# Substitutions in a minibinder against a SiaC family protein

The binder covered a largely helical surface of the target, where nonpolar side chains lay among small polar residues, glutamates and basic residues. The target was a SiaC family regulatory phosphoprotein domain-containing protein from Flavobacteriales, and the sequence used may be a single domain of it. The binder was a helical minibinder of 70 residues.

Target sequence: MAVQINQTDKTPFVHLCSENAQFIFDGIILPEDAVEFFSPITKYIGSYLENPPAESEIICKLEYFNTSASRMLFAMFKAFQDAQHLTKTKVTWYYDEDDDAMEEVAEEFQEILPDLNFVKTPKAFDDLPDLRKLVPVEEG

Starting binder: SSELALFALFLLKRAKSKERLKEDLEEIVKFAESEEELREMHDEVKEYFEKNDPKKAKDFDEVFDEVMNQ

The predicted pose of the binder on its target:
């Protein structure tokens, strides 16, 4: 069963699919309450990591997020790192190649979570993918 | 390392001024579940900076005292 959260002006598109072992975040993370926004995500991932498939994929294209969002992302990434013995997780982190701040953020995630396969994927702004297109269109 | 200390390092290693250290630390303390967790975070972060950035270690210690005494 998949969980999907539609993008808003201040919150990202989110697609969580245990069947495909795929977790997608696209947009900006500035909710009024980051803990509340992440609550269904944390629950889904917590249940998933109890008996995950051998490989998992997290795909992120995040233009901006504040400190409270970064705490939630860090907790999520650390949960996958802690579960590397159960599921080999690759994080694909897309960002604008000209965004020096986001590059620093990515490098710090790599340094502080060294056992997680966290892959920096810089692109020219116009070449950044729309990650919603990775998800099958609903029939109806 | 404790989860709070790792998150603190994630933010504080990129802080470029004493003012930014204070702002970041004020946010970090909100995520602590106990005073013991705060002290563990302080000791781990201070030890990291003493080895890797002694000037920042001094600034961090001063800022931590300021935040804890507010």
């Amino acid at each position: 069963m998949a969980v999907q959260i539609n993008q808003t002006d201040k919150t990202p598109f989110v697609h969580l699919c245990s069947e495909n072992a795929q977790f997608i975040f696209d947009g900006i993370i500035l909710p009024e309450d980051a803990v509340e926004f992440f609550s269904p995500i944390t629950k889904y991932i917590g249940s998933y990591l109890e008996n995950p498939p051998a490989e998992s994929e997290i795909i992120c294209k995040l233009e901006y997020f504040n400190t409270s969002a970064s705490r939630m992302l860090f907790a999520m990434f650390k949960a996958f790192q802690d579960a590397q013995h159960l599921t080999k997780t690759k994080v694909t982190w897309y960002y604008d190649e000209d965004d020096d701040a986001m590059e620093e953020v990515a490098e710090e995630f790599q340094e502080i979570l060294p056992d997680l396969n966290f892959v920096k994927t810089p692109k020219a702004f116009d070449d950044l993918p729309d990650l919603r297109k990775l998800v099958p269109v609903e029939e109806g | 390392s404790s989860e709070l200390a790792l998150f603190a390092l994630f933010l504080l290693k990129r802080a470029k001024s004493k003012e930014r250290l204070k702002e970041d630390l004020e946010e970090i303390v909100k995520f602590a579940e106990s005073e013991e967790e705060l002290r563990e975070m302080h000791d781990e972060v201070k030890e990291y900076f003493e080895k890797n950035d002694p000037k920042k270690a001094k600034d961090f210690d001063e800022v931590f005292d300021e935040v804890m005494n507010q």

Every structure and effect described here was computed, not measured, and remains an unverified prediction.

In the starting design, the binder's first helix made most of the contacts. Its Glu3, Leu6 and Phe7 gathered around the target's Phe74, with Glu3 forming a salt bridge to target Arg71. Farther along, binder Phe10, Lys13 and Arg14 met the stretch of target from Glu104 to Glu111. From the second helix, binder Glu27 rested against target Thr67, and binder Phe31 against target Ser68 and Arg71.

Each variant carried one substitution in the binder and was compared with the running best, initially the starting design.

## Glutamate 26 to glutamine

For the glutamate 26 to glutamine variant, predicted binding was on par with that of the running best. Neither side chain made lasting contact with the target from this position in the second helix, which probably explains why removing the charge mattered little. The substitution was not carried forward.

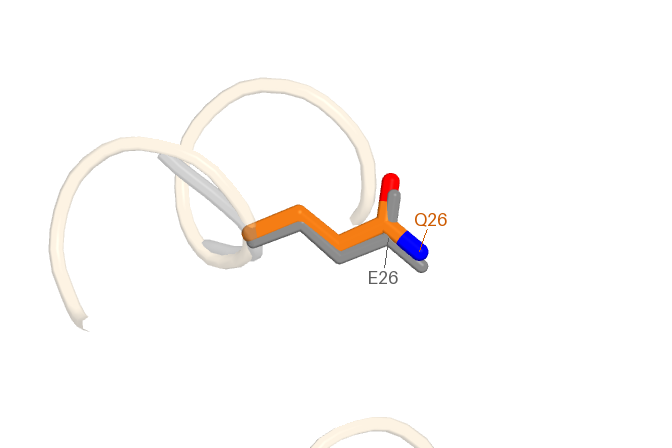
Glutamate 26 to glutamine, with the old side chain in gray and the new in orange; target residues, blue in the close-ups, are too distant to appear here. Dashes in these pictures mark polar contacts in a single prediction; some don't hold up in repeat predictions, and the text doesn't count them.

## Phenylalanine 10 to asparagine

As far as predicted binding went, phenylalanine 10 to asparagine was severely detrimental. From the first helix, Phe10 had lain against the target's Glu108 and Phe109, whereas the variant could not be placed on the target with confidence. A small, polar amide was presumably a poor replacement for a ring covering nonpolar surface. Phe10 stayed.

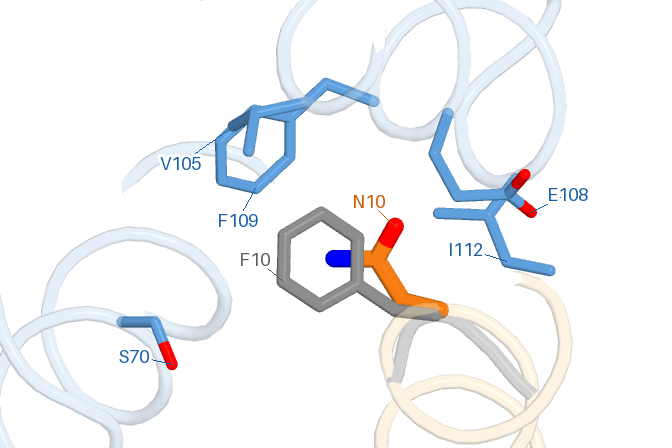
Phenylalanine 10 to asparagine, with the variant superimposed on the earlier design's pose, near target Ser70, Val105, Glu108, Phe109 and Ile112.

## Phenylalanine 10 to tryptophan

Introducing phenylalanine 10 to tryptophan left modelled binding roughly steady. The larger ring kept the contacts with target Glu108 and Phe109 and also reached Ser70, Phe74, Val105 and Ile112. Taken with the asparagine result, this suggested that the site needed a large hydrophobic group but gained little from further bulk. The running best was unchanged.

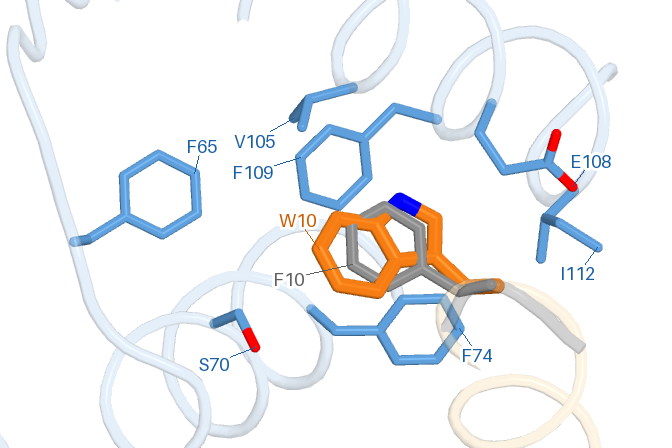
Phenylalanine 10 to tryptophan among target Phe65, Ser70, Phe74, Val105, Glu108, Phe109 and Ile112.

## Lysine 16 to arginine

In the lysine 16 to arginine variant, the association with the target was predicted to be about as strong as in the running best. Lys16, in the loop after the first helix, had only grazed the target's Glu104, while arginine formed a salt bridge with it. A salt bridge from a loop may yield little once the costs of shedding water and fixing a flexible side chain are paid. Lysine was retained.

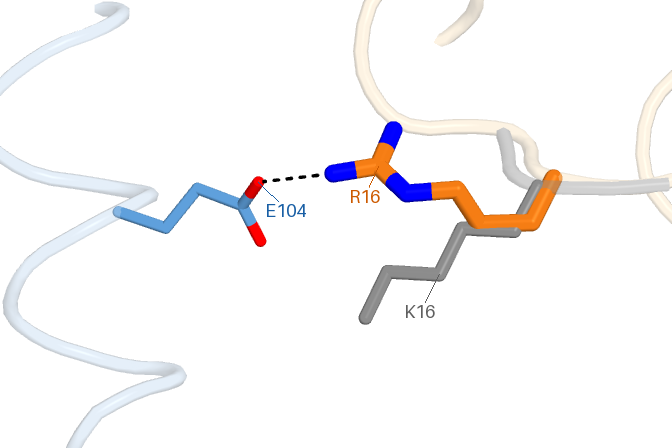
Lysine 16 to arginine beside target Glu104.

## Leucine 9 to tyrosine

The leucine 9 to tyrosine variant showed greatly reduced predicted binding. Leu9, in the first helix, had just brushed the target's Glu108 and Ile112. Tyrosine settled against Ile112, but binder Phe31 lost its contact with target Ser68. The ring may have disturbed how the binder sat, although these small changes did not account for so large a drop. The substitution was discarded.

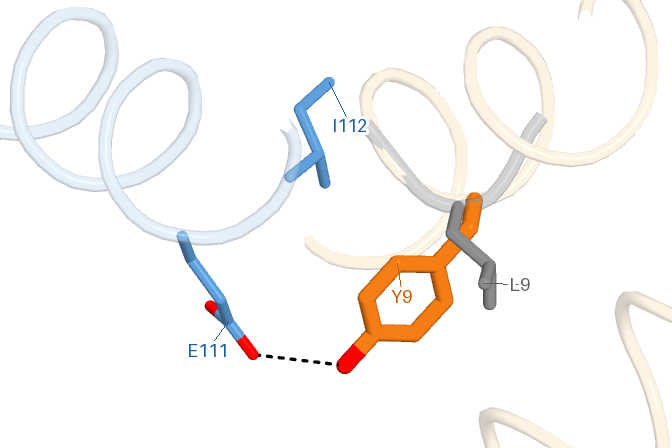
Leucine 9 to tyrosine near target Glu111 and Ile112.

## Phenylalanine 7 to tyrosine

Phenylalanine 7 to tyrosine, set against the running best, was weaker in predicted binding. Phe7, in the first helix, had packed against the target's Ser70, Arg71 and Phe74. Tyrosine kept the packing with Arg71 and Phe74 and formed hydrogen bonds to Ser70 and the backbone of Thr67, while binder Leu11 gained contact with Thr67. Those bonds may not have repaid the cost of taking a hydroxyl out of water. Tyrosine was not adopted.

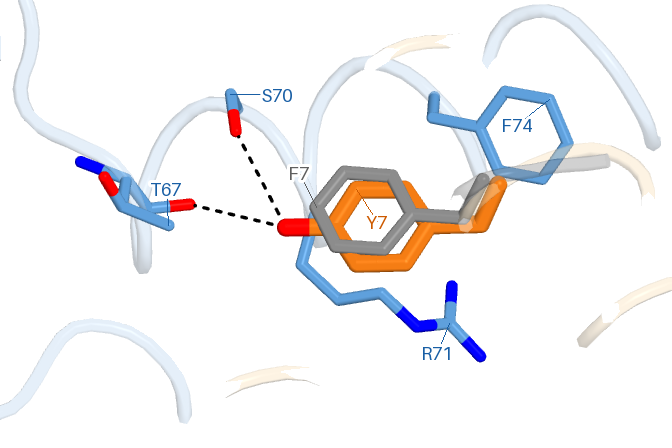
Phenylalanine 7 to tyrosine with target Thr67, Ser70, Arg71 and Phe74.

## Phenylalanine 7 to tryptophan

For the phenylalanine 7 to tryptophan variant, predicted binding was stronger than that of the running best. Tryptophan still lay against the target's Arg71 and Phe74, extended to Thr67 and formed a hydrogen bond with Ser70. Binder Phe10, Leu11 and Phe31 gained contacts with target Ser70, Thr67 and Val35 respectively, while binder Glu3 and Leu6 lost theirs with target Lys78.

Since tyrosine had also bonded to Ser70, that bond alone was an unlikely explanation. More plausibly, the indole supplied a polar contact together with a broader surface for packing. This variant became the running best.

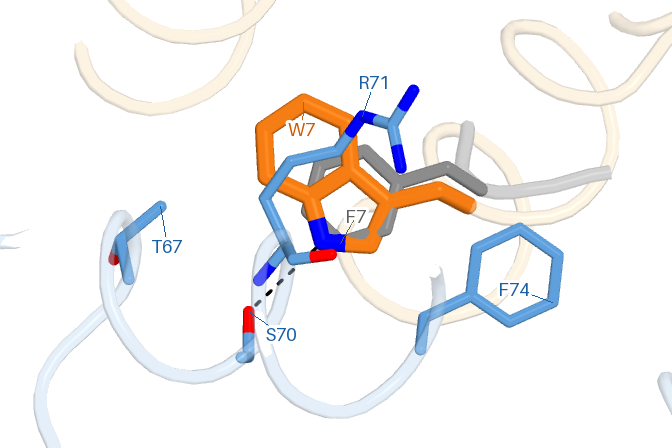
Phenylalanine 7 to tryptophan with target Thr67, Ser70, Arg71 and Phe74.

## Glutamate 3 to phenylalanine

In terms of computed binding, glutamate 3 to phenylalanine was strongly detrimental. Near the start of the first helix, Glu3 had packed against the target's Arg71 and Phe74 and paired with the arginine's charge. Phenylalanine kept the packing and reached Ala75, but could not form the salt bridge.

Elsewhere, binder Leu6 regained target Lys78 and binder Tyr48 formed a hydrogen bond to target Glu111, while binder Phe10 lost target Ser70 and Ile112, and binder Phe31 lost target Val35. The missing charge pair and the shifted contacts probably both contributed. Glu3 stayed.

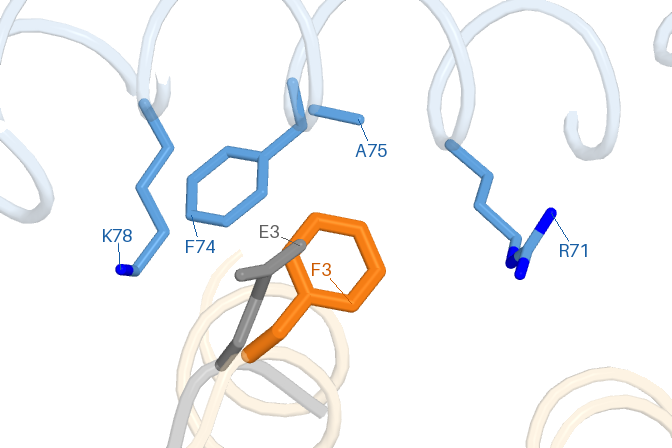
Glutamate 3 to phenylalanine near target Arg71, Phe74, Ala75 and Lys78.

## Phenylalanine 31 to leucine

Introducing phenylalanine 31 to leucine gave much looser modelled binding. From the second helix, Phe31 had spanned the target's Val35, Ser68 and Arg71. Leucine held only Ser68, and binder Leu6 also lost contact with target Ile112. Hydrophobicity alone seemed insufficient here, perhaps because leucine lacked the reach and the flat face that lets a ring lie along an arginine. Phenylalanine was retained.

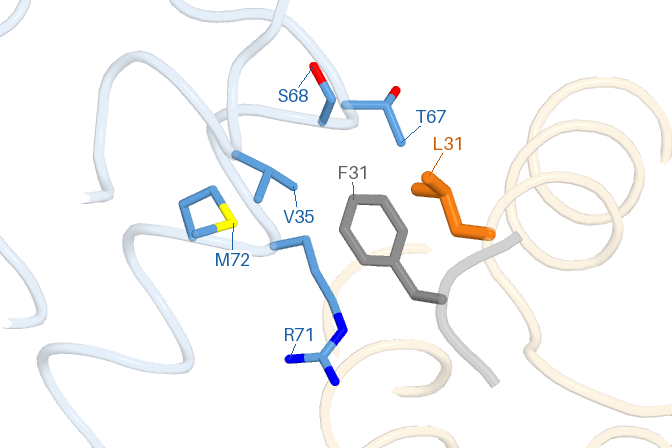
Phenylalanine 31 to leucine near target Val35, Thr67, Ser68, Arg71 and Met72.

## Lysine 55 to glutamate

In the lysine 55 to glutamate variant, the hold on the target was predicted to be about as strong as in the running best. This position in the fourth helix had no persistent target contact with either residue, so the charge reversal was probably too remote to matter. It was not carried forward.

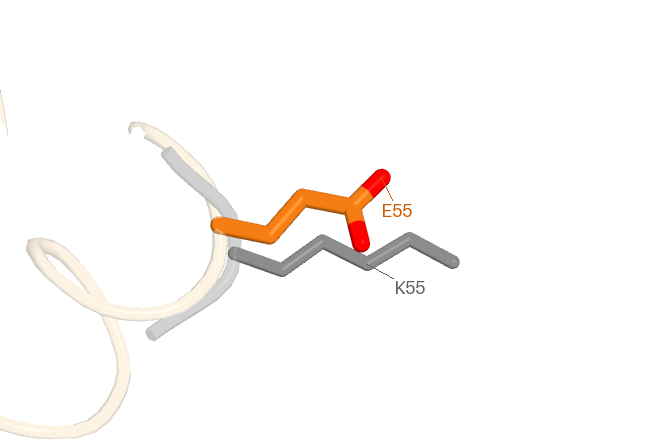
Lysine 55 to glutamate, with no target residue near enough to be drawn.

## Leucine 11 to alanine

The leucine 11 to alanine variant showed reduced binding in the prediction. Leu11, one helical turn from Trp7, had rested against the target's Thr67, which alanine scarcely reached. Binder Arg20 and Asp24 formed hydrogen bonds to Thr67 instead. Binder Arg14 traded its packing against target Glu104 for Val105, and binder Lys13 lost its salt bridge to target Glu108. The new polar contacts apparently did not make up for the losses, and Leu11 stayed.

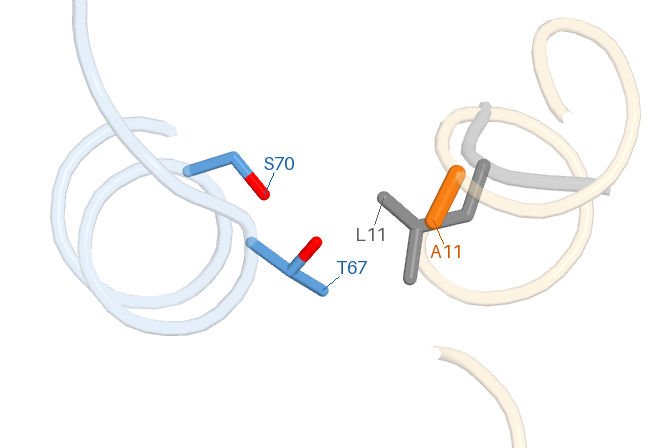
Leucine 11 to alanine beside target Thr67 and Ser70.

## Leucine 9 to methionine

Leucine 9 to methionine, compared with the running best, was weaker in modelled binding. Leucine had only skimmed the target's Glu108, whereas methionine packed against Ile112. Binder Glu3 and Leu6 regained target Lys78 and binder Arg14 met target Glu108, but binder Phe10 lost target Ser70.

Both replacements at position 9 had thus pressed against Ile112 and fared worse. Leucine may have served the binder's own packing, though the contacts did not establish this. It was retained.

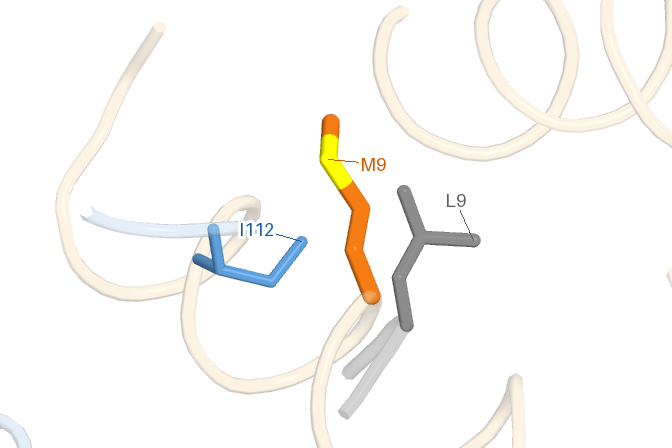
Leucine 9 to methionine beside target Ile112.

## Arginine 14 to leucine

For the arginine 14 to leucine variant, computed binding was stronger than that of the running best. Late in the first helix, Arg14 had packed against the target's Glu104 without forming a salt bridge. Leucine lay against Glu104, Val105 and Glu108. Binder Lys16 gained a salt bridge to target Glu104 and binder Asp24 a hydrogen bond to target Thr67, while binder Leu6 lost target Ile112 and binder Phe10 lost target Ser70.

Despite the acidic surroundings, the site seemed to suit a nonpolar group that could cover the valine and the carbon stems of the glutamates. This variant, carrying both Trp7 and Leu14, became the running best.

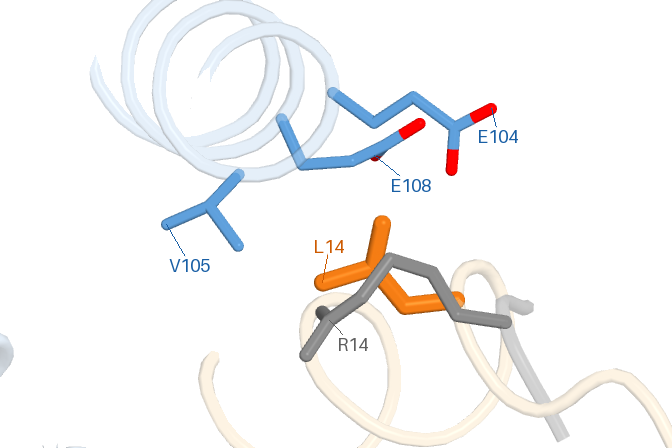
Arginine 14 to leucine with target Glu104, Val105 and Glu108.

## Leucine 11 to methionine

For predicted binding, leucine 11 to methionine was detrimental. Both side chains packed against the target's Thr67, so the contacts offered no clear explanation. Together with the alanine result, this suggested a preference for leucine's size and branched shape over a shorter or more flexible chain. Leucine was kept.

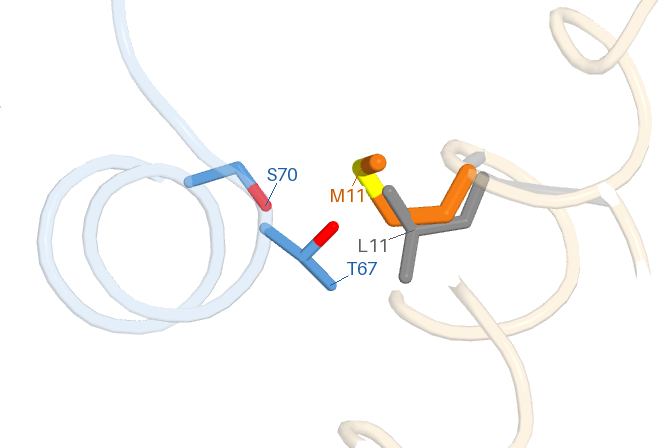
Leucine 11 to methionine beside target Thr67 and Ser70.

## Tryptophan 7 to aspartate

Introducing tryptophan 7 to aspartate gave far looser predicted binding. Trp7 had covered the target's Thr67, Ser70, Arg71 and Phe74, with a hydrogen bond to Ser70, but with aspartate no reliable bound arrangement emerged. Although Arg71 offered an opposite charge, a short carboxylate presumably could not replace the ring's packing. Trp7 stayed.

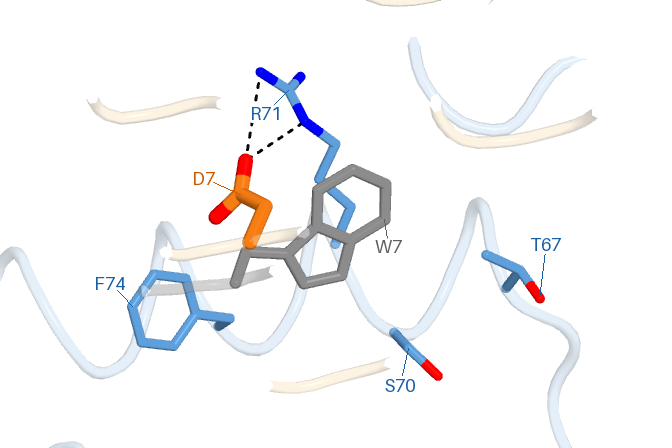
Tryptophan 7 to aspartate with target Thr67, Ser70, Arg71 and Phe74.

## Tryptophan 7 to threonine

In the tryptophan 7 to threonine variant, the association with the target was predicted to be much weaker than in the running best. Threonine still touched the target's Arg71 and Phe74 but gave up Thr67 and Ser70, including the hydrogen bond. Binder Glu3 lost both its salt bridge to target Arg71 and its contact with target Phe74, and binder Phe10 exchanged target Val105 for Phe74. The large ring thus appeared to help position its neighbors as well. Threonine was not adopted.

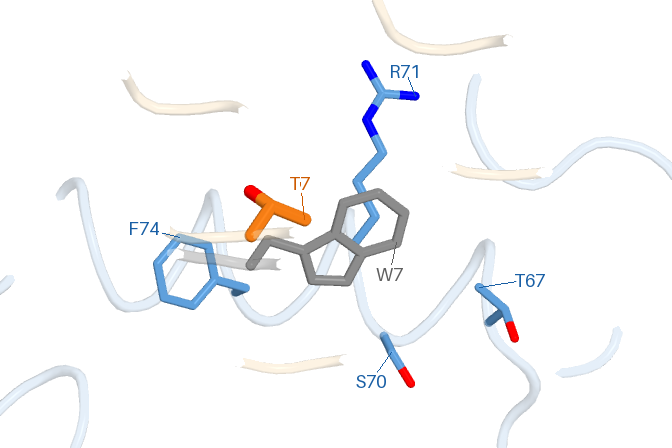
Tryptophan 7 to threonine with target Thr67, Ser70, Arg71 and Phe74.

## Leucine 14 to methionine

The leucine 14 to methionine variant showed essentially unchanged predicted binding. Methionine met the same target residues, Glu104, Val105 and Glu108, although binder Asp24 lost its hydrogen bond to target Thr67. Unlike position 11, this site seemed to accept either nonpolar shape. The running best kept Leu14.

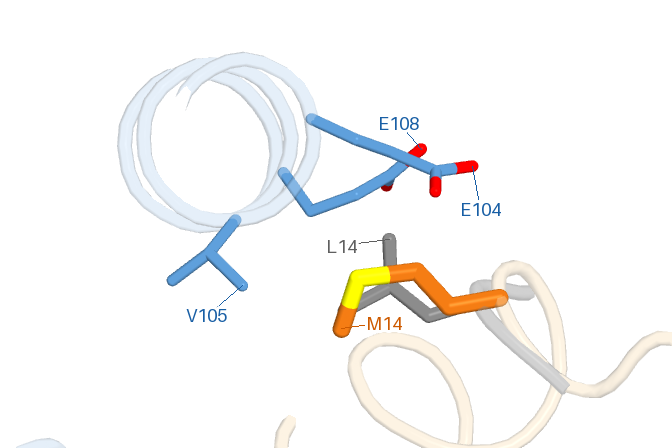
Leucine 14 to methionine with target Glu104, Val105 and Glu108.

## The final design

The best design overall carried phenylalanine 7 to tryptophan and arginine 14 to leucine. It was predicted to bind better than the starting design, and its interface was modelled with confidence.

Final binder: SSELALWALFLLKLAKSKERLKEDLEEIVKFAESEEELREMHDEVKEYFEKNDPKKAKDFDEVFDEVMNQ

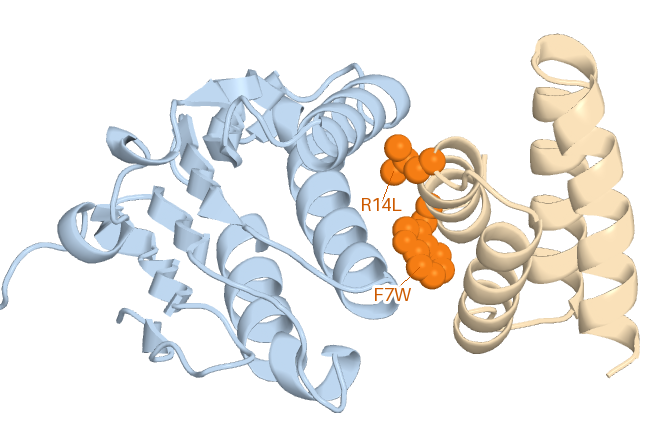
The final complex, with the target in pale blue, the binder in pale orange and the side chains that differ from the start as orange spheres.

## What the predictions favored for this target

The predictions favored an interface carried by aromatic residues at binder positions 7, 10 and 31. Tryptophan did best at position 7, covering target Thr67, Arg71 and Phe74 while bonding to Ser70. Position 10 accepted phenylalanine or tryptophan against target Val105, Glu108, Phe109 and Ile112. Position 31 favored phenylalanine over leucine across target Val35, Ser68 and Arg71.

Around these rings, the preferred binder residues were leucine at positions 9 and 11, leucine or methionine at position 14, and glutamate at position 3, paired with target Arg71. Binder Lys13 formed salt bridges to target Glu108 and Glu111, but was never varied. The substitutions tried at binder positions 16, 26 and 55 made little difference.

The predictions argued against small polar residues at binder positions 7 and 10, tyrosine at position 7, replacing the charge at position 3 with a ring, and extending position 9 toward target Ile112. Added contacts or hydrogen bonds did not by themselves signal stronger predicted binding. The gains came with side chains that packed more broadly at positions already in the interface.